Interviewer: The target is the DUF2125 domain-containing protein from Labrys: MSMKQRPYWPILLASWLLFAVPAQAQEPPAAGEQRCRDFIANLAKLNVPIPKIDKVSAKSNGGCLYTGSALEQGHVRWSIDTIDLDRIEPDPAGADKMPFAMRISLNGIRVSGAVAGDPVFSYVQQLTAPPMALSLDYERDASKDALKVNALTFNTSHGALSLSAELARIEPMLKSWSPQDVIMRTALKSLEFNLHDEDGEIQRLVAMPLALTLLKGSSDPAARLAELKQQGATWMRLTLGLLGVPKESTEEAIAAMMELPKATKPFYLGIKLPQPVGVEDLFRAMVGGVSPGTLFPDGSITATYGK

The starting minibinder is: MTKKEAADQLLDIMYDNADGKTTSKETAEMLDDVLEEAEKDFGEGDPVYPFFKFFVVFIWKPVIWFFYKA

Folding the sequences together gives this model.
């Protein structure tokens, strides 16, 4: 696959719109439409392909509605029925600042065409025949250096994924404009994750292509997958208990993993920490297994599968 | 290498990519190099190695491809 191709363009578009939208407190309606057009043009500055858009509308609340978005990259065509930017609360410190709040909604996401000789794109094309939807709703609190993800949702015909979270120490993210810094340089206060994937649509979109890399070259892929799952279960039993995860939650997470890629029962993960914990510290604790105290105090983490 | 050294290298590689010092392709190759060395040094007999492999394959490689840096 060419390193210049970007699979899952609608996810990239949603992510980059966070950086392309300078907020303005008051605008005339004609300036509002031009501002919305300028948001899309800013994607070129971020080296993101510019979609063809049938209609651009300014909303009375300062948001934007883009209708009939499409992008062709080689033999692959992405389309999005509507892109809706809403609930924009500008940061008065400058137009180059992440808004204090915003909602991004992508509805009617489809991919079509054929990518000859690329089994990952062919697989994604098969999975996206039903329309998909992606939404992100956030707000930040500058006085607490905090970001609240009210909802990140992804929907397919028969599947739904949702995430909410509270993050602290977000200043590096605001300075770098790099989403990967959110993951490693921030601190986690809370997270709720729900997956309802009755037909395995989301599992095939997200997990299965990655699993194919793990099975490459195996003479018995089913046996290799079972081996990898047993290794994962061993790691979870040894490590998660040391971090304070209840045994019941550990076994629920293992049960879900064992049923991949056909884990069709509801999965829930909830985390609520008394103090924010650095994401880097979480990673190191999981690797080393040593923490000066329980990372997840009693009642701070729960996982369920099928409940 | 030790498990701690492997974790340190994985984090440094990811931070270098986030800071714009490396491309996504370079980053993926460096991550794979750490995994290869870790396999030799503590391999699949140590549960930490499957965790490193899972983290790189399921978490970090998708991140660097979604936020691709040429």
């Amino acid at each position: 696959m060419s390193m210049k191709q970007r699979p899952y363009w609608p996810i990239l578009l949603a992510s980059w719109l966070l950086f392309a939208v300078p907020a303005q407190a008051q605008e005339p309606p004609a300036a509002g439409e031009q501002r919305c057009r300028d948001f899309i043009a800013n994607l070129a500055k971020l080296n993101v392909p510019i979609p063809k858009i049938d209609k651009v509308s300014a909303k009375s609340n300062g948001g934007c509605l883009y209708t009939g978005s499409a992008l062709e990259q080689g033999h692959v065509r992405w389309s999005i029925d509507t892109i809706d930017l809403d609930r924009i609360e500008p940061d008065p410190a400058g137009a180059d600042k992440m808004p204090f709040a915003m909602r991004i909604s992508l509805n009617g996401i489809r991919v079509s065409g054929a990518v000859a000789g690329d089994p990952v794109f062919s697989y994604v094309q098969q999975l996206t025949a039903p329309p998909m939807a992606l939404s992100l709703d956030y707000e930040r609190d500058a006085s607490k250096d905090a970001l609240k993800v009210n909802a990140l949702t992804f929907n397919t015909s028969h599947g739904a994924l949702s995430l909410s979270a509270e993050l602290a120490r977000i200043e590096p993210m605001l300075k770098s404009w790099s989403p990967q810094d959110v993951i490693m340089r921030t601190a986690l206060k809370s997270l709720e994750f729900n997956l309802h994937d009755e037909d395995g649509e989301i599992q095939r979109l997200v997990a299965m292509p990655l699993a194919l890399t793990l099975l490459k070259g195996s003479s018995d892929p089913a046996a290799r997958l079972a081996e990898l799952k047993q290794q994962g279960a061993t790691w979870m039993r040894l490590t998660l208990g040391l971090l304070g995860v209840p045994k019941e939650s550990t076994e629920e997470a293992i049960a879900a993993m064992m049923e991949l890629p056909k884990a069709t029962k509801p999965f829930y993960l909830g985390i609520k920490l008394p103090q924010p914990v650095g994401v880097e510290d979480l990673f190191r604790a999981m690797v080393g297994g040593v923490s000066p105290g329980t990372l997840f105090p009693d009642g701070s983490i729960t996982a369920t599968y099928g409940k | 290498m030790t498990k701690k050294e492997a974790a340190d290298q994985l984090l440094d590689i990811m931070y270098d990519n986030a800071d714009g010092k490396t491309t996504s392709k370079e980053t993926a190759e460096m991550l794979d190099d750490v995994l290869e060395e870790a396999e030799k040094d503590f391999g699949e007999g140590d549960p930490v190695y499957p965790f490193f492999k899972f983290f790189v394959v399921f978490i970090w490689k998708p991140v660097i491809w979604f936020f691709y840096k040429a």

Designer: Every structure and binding outcome here comes from computation, not experiment.

Interviewer: The first step pairs K3Y with K53Q. Binder Lys3 grazes target Val287, while Lys53 rests against target Leu214 near the like-charged Arg224. What happens?

Designer: Predicted affinity is much lower, so the start remains the working design. No reliable pose emerges, leaving no contacts to explain why.

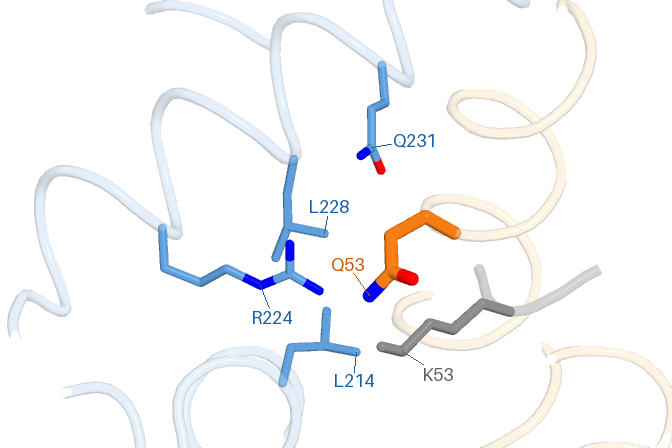
K53Q overlaid on the earlier pose near target Leu214 and Arg224, with the old side chain gray, the new orange and target residues blue. Throughout, dashed lines are the polar contacts of just the one model drawn; the text goes by what most predictions agree on, which may be fewer bonds.

Interviewer: What about F54W? Phe54, in the binder's third helix, has no steady target contact.

Designer: Predicted affinity is higher, and the mutation is kept. Trp54 lies against target Leu228 and hydrogen-bonds to its backbone. The indole probably helps through longer reach and an NH donor that phenylalanine lacks.

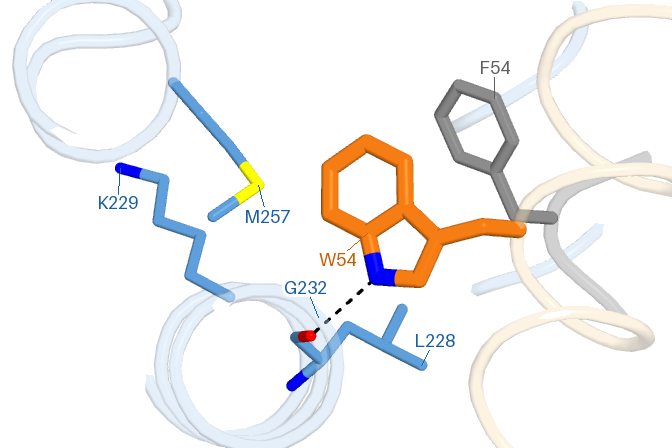
F54W beside target Leu228 and Gly232.

Interviewer: And L10P, where the binder's first-helix leucine just brushes target Phe283?

Designer: It gives much lower predicted affinity and is dropped. Pro10 does contact Phe283, but proline lacks a backbone NH and probably disrupts the helix.

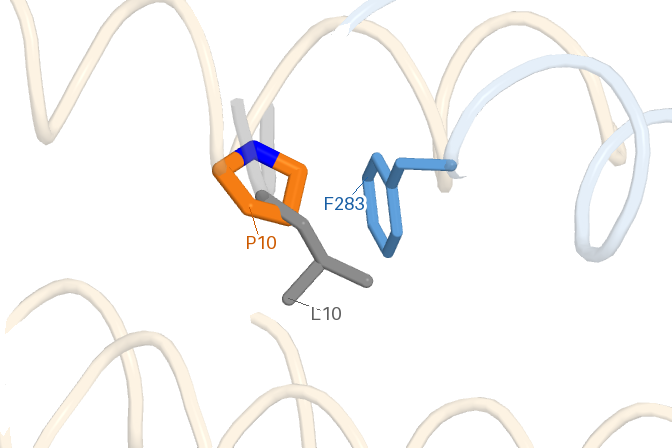
L10P beside target Phe283.

Interviewer: Next come N17Q and F51I. Binder Asn17 hydrogen-bonds to target Gln180, and Phe51 sits among target Trp235, Phe283, Met286 and Val287.

Designer: Predicted affinity is about unchanged, so the working design stays. In a shifted pose, Gln17 only skims target Gln180, while Ile51 meets target Thr239 and Met286. Contacts gained elsewhere may offset the losses.

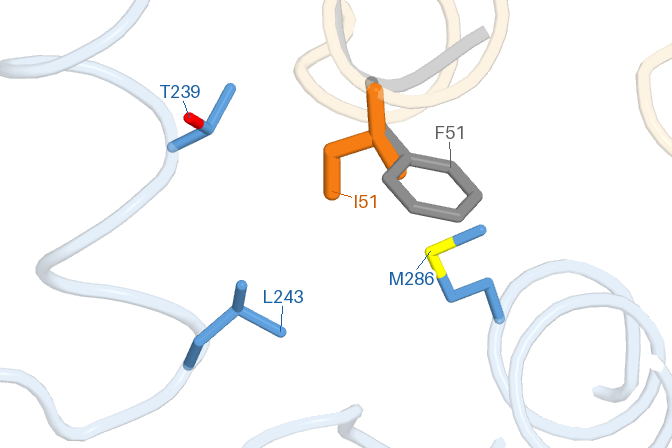
F51I near target Thr239 and Met286, with the old binder overlaid on the new pose.

Interviewer: How do D19L and F67W fare? Binder Asp19 lies near the like-charged target Asp181, and loop residue Phe67 touches target Pro179.

Designer: Predicted affinity is far lower, and neither is kept. The binder cannot be placed with confidence, so the cause is unclear.

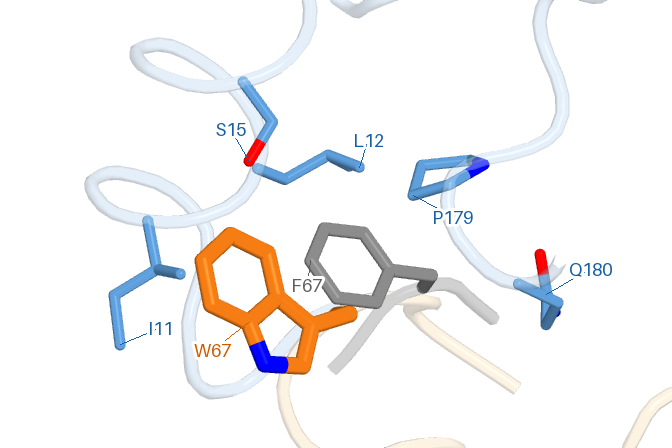
F67W overlaid on the earlier pose near target Leu12 and Pro179.

Interviewer: Take A18L with K53Y. Binder Ala18 touches target Gln180, while Lys53 now contacts target Leu228, still near Arg224.

Designer: This pair has much higher predicted affinity and joins the working design. Leu18 spreads across target Gln180, Asp181, Met184 and Arg185, whereas Tyr53 hardly reaches target Arg224 and Leu228. Added packing or relief of charge repulsion could be responsible, but the step does not separate them.

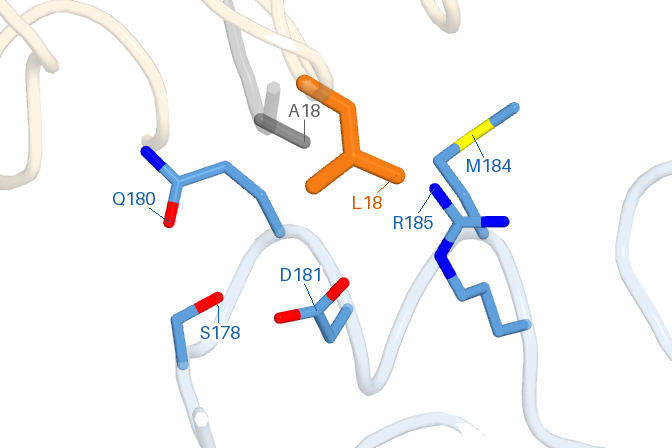
A18L among target Gln180, Asp181, Met184 and Arg185.

Interviewer: What of L18K with F58Y? Binder Leu18 covers that patch, and Phe58 leans on target Leu214.

Designer: Predicted affinity is much lower, so both are discarded. In a different pose, Lys18 forms a salt bridge with target Asp181, and Tyr58 hydrogen-bonds to the backbone of target Leu205 and Val206. These bonds may not repay the cost of stripping water from polar groups.

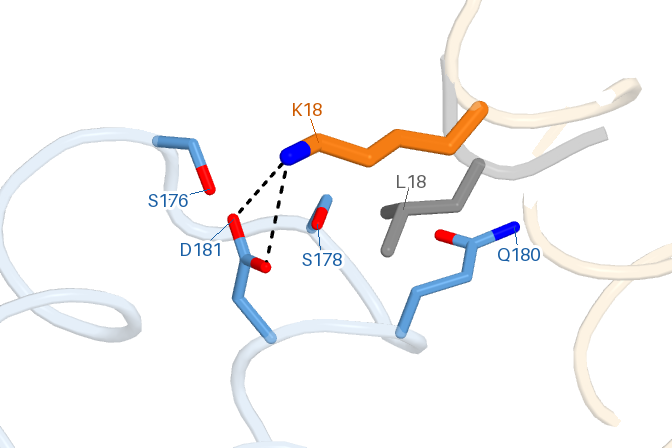
L18K near target Gln180 and Asp181, with the old binder overlaid on the new pose.

Interviewer: And K4H with L18Y? Binder Lys4 grazes target Val287, and Leu18 holds the same patch.

Designer: Predicted affinity is lower, and the working design stands. The pose shifts, with His4 skimming target Val287 and Gly288. Tyr18 keeps target Gln180 and Met184 but loses Asp181 and Arg185, so the rigid ring may fit less well.

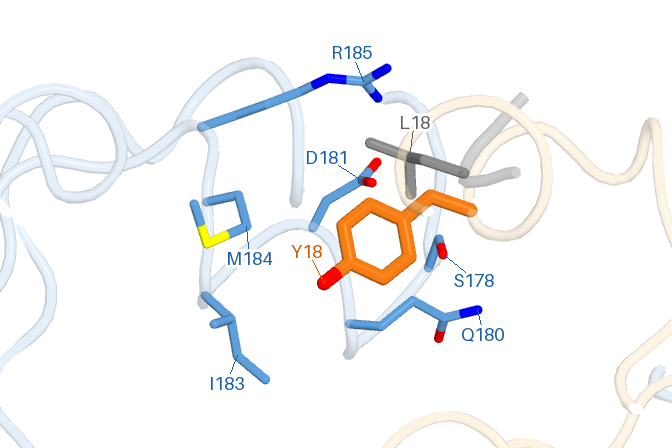
L18Y beside target Gln180 and Met184.

Interviewer: Suppose L18K comes with W54F. Binder Leu18 sits as before, and Trp54 now lies against target Gly232 and Trp235.

Designer: The result is far lower predicted affinity, and neither carries forward. As the pose shifts, Lys18 pairs with target Asp181 but loses Met184 and Arg185, while Phe54 moves to target Val206 and Leu210. Losing either set of contacts could matter.

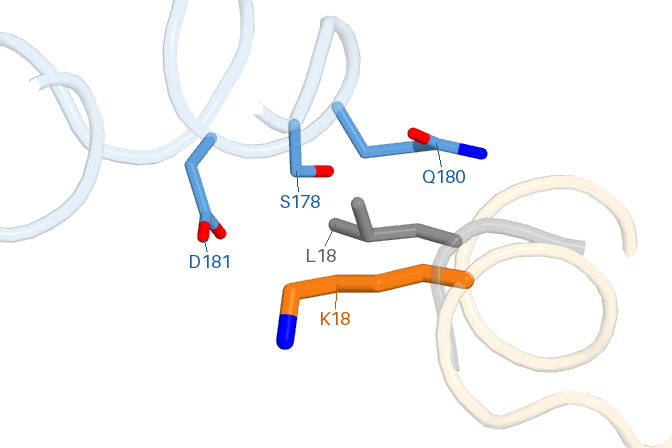
L18K near target Ser178, Gln180 and Asp181, with the old binder overlaid on the new pose.

Interviewer: Then L18A with V63I? Binder Leu18 covers its patch, and Val63 nestles against target Pro179, Gln180 and Ile183.

Designer: Predicted affinity is much lower, so the pair is set aside. The pose shifts, Ala18 touches only target Gln180, and Ile63 loses that residue. Isoleucine's extra bulk may displace the helix, though its effect is not isolated.

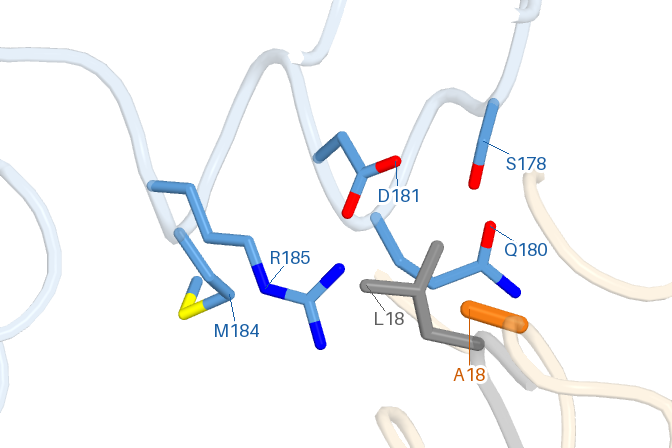
L18A near target Gln180, Asp181 and Met184.

Interviewer: What follows from Y53R and V63A? Binder Tyr53 brushes target Arg224 and Leu228, and Val63 occupies the site just described.

Designer: Far lower predicted affinity, and no change to the working design. Without a dependable pose, I can only suggest renewed repulsion from target Arg224 or lost packing at binder position 63.

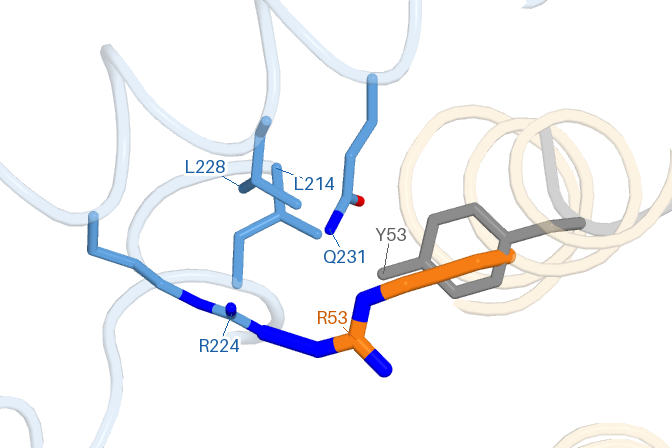
Y53R near target Arg224 and Leu228.

Interviewer: Now L18A with F67Y. Binder Leu18 still spans its patch, and Phe67 touches target Leu12 and Pro179.

Designer: Predicted affinity is higher, and both are kept. Ala18 contacts target Gln180 and Asp181. Tyr67 hydrogen-bonds to the backbone of target Asn47 and rests against Pro49, Ser178 and Pro179, while its own backbone bonds to target Gln180. The hydroxyl plausibly anchors the loop. Leucine at binder position 18 appears dispensable here, which casts more suspicion on V63I earlier.

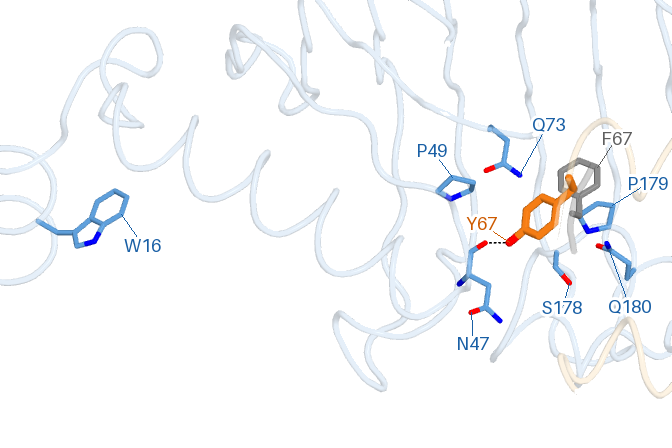
F67Y among target Asn47, Pro49 and Pro179.

Interviewer: How about L11I with A18K? Binder Leu11 contacts target Glu280 and Phe283, and Ala18 meets target Gln180 and Asp181.

Designer: Predicted affinity ends up much lower, and both are dropped. Ile11 trades target Glu280 for Met184, and Lys18 again bridges to target Asp181. Lysine may suit this site poorly, and isoleucine's branching may also strain the helix.

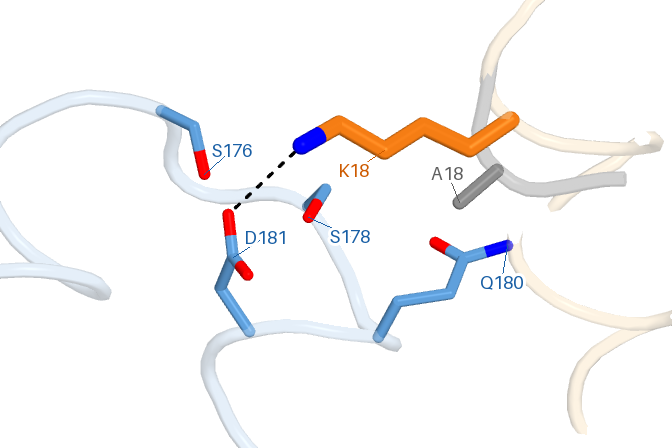
A18K near target Gln180 and Asp181, with the old binder overlaid on the new pose.

Interviewer: And F52M with Y67F? Binder Phe52 lies on target Phe283 and Val287, and Tyr67 bonds to target Asn47.

Designer: Together they give far lower predicted affinity, so neither stays. Met52 loses target Phe283. Phe67 loses the Asn47 bond and contacts target Ser15, Trp16, Phe19 and Pro179. That fits a role for the hydroxyl, although the lost ring at position 52 could also count.

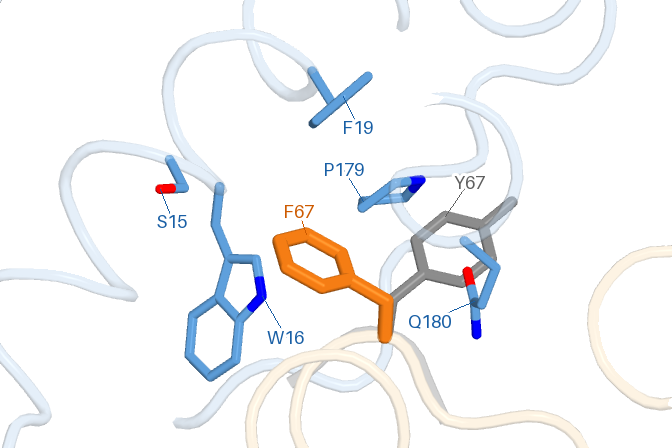
Y67F near target Trp16, Phe19 and Pro179, with the old binder overlaid on the new pose.

Interviewer: Consider Y15Q with F55Y. Binder Tyr15 rests on target Met184 and Arg185 and hydrogen-bonds to Glu280, while Phe55 touches target Val279 and Phe283.

Designer: Predicted affinity is much lower, and the working design holds. In a shifted pose, Gln15 bonds to target Arg185 instead, and Tyr55 retains only target Phe283. Lost aromatic packing or a hydroxyl in greasy surroundings could explain it.

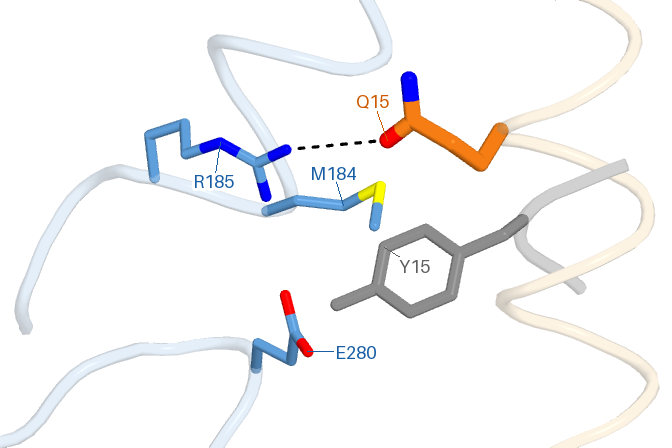
Y15Q near target Met184, Arg185 and Glu280.

Interviewer: Which design ranks best overall?

Designer: The one carrying K53Y, F54W and F67Y, with a confidently modelled interface and much higher predicted affinity than the start: MTKKEAADQLLDIMYDNADGKTTSKETAEMLDDVLEEAEKDFGEGDPVYPFFYWFVVFIWKPVIWFYYKA

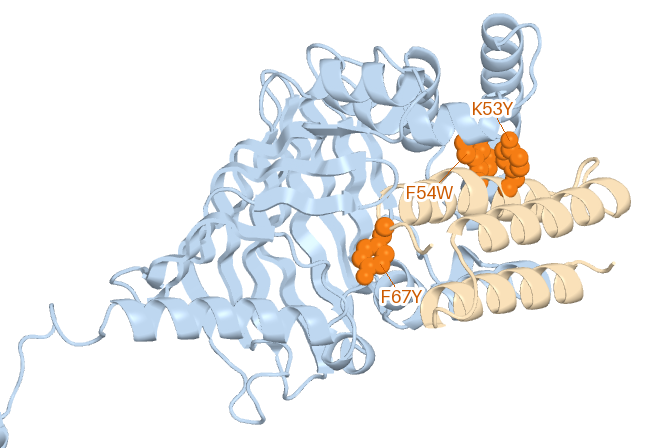
The final complex, with the target pale blue, the binder pale orange and side chains differing from the start as orange spheres.

Interviewer: So what does this target want from a binder?

Designer: The predictions favor a broad nonpolar, aromatic face. Binder Leu11, Phe51, Phe52 and Phe55 gather around target Phe283, and Phe58 covers target Leu210 and Leu214. Tryptophan at binder position 54, against target Gly232, Trp235 and Met236, is the only gain shown in isolation. Paired mutations suggest an uncharged residue at 53, valine at 63, alanine or leucine at 18, and tyrosines at 15 and 67 to bond with target Glu280 and Asn47.

They disfavor proline within the first helix and, less certainly, lysine at 18 or added hydroxyls at 55 and 58. A new salt bridge or hydrogen bond does not by itself mean higher predicted affinity.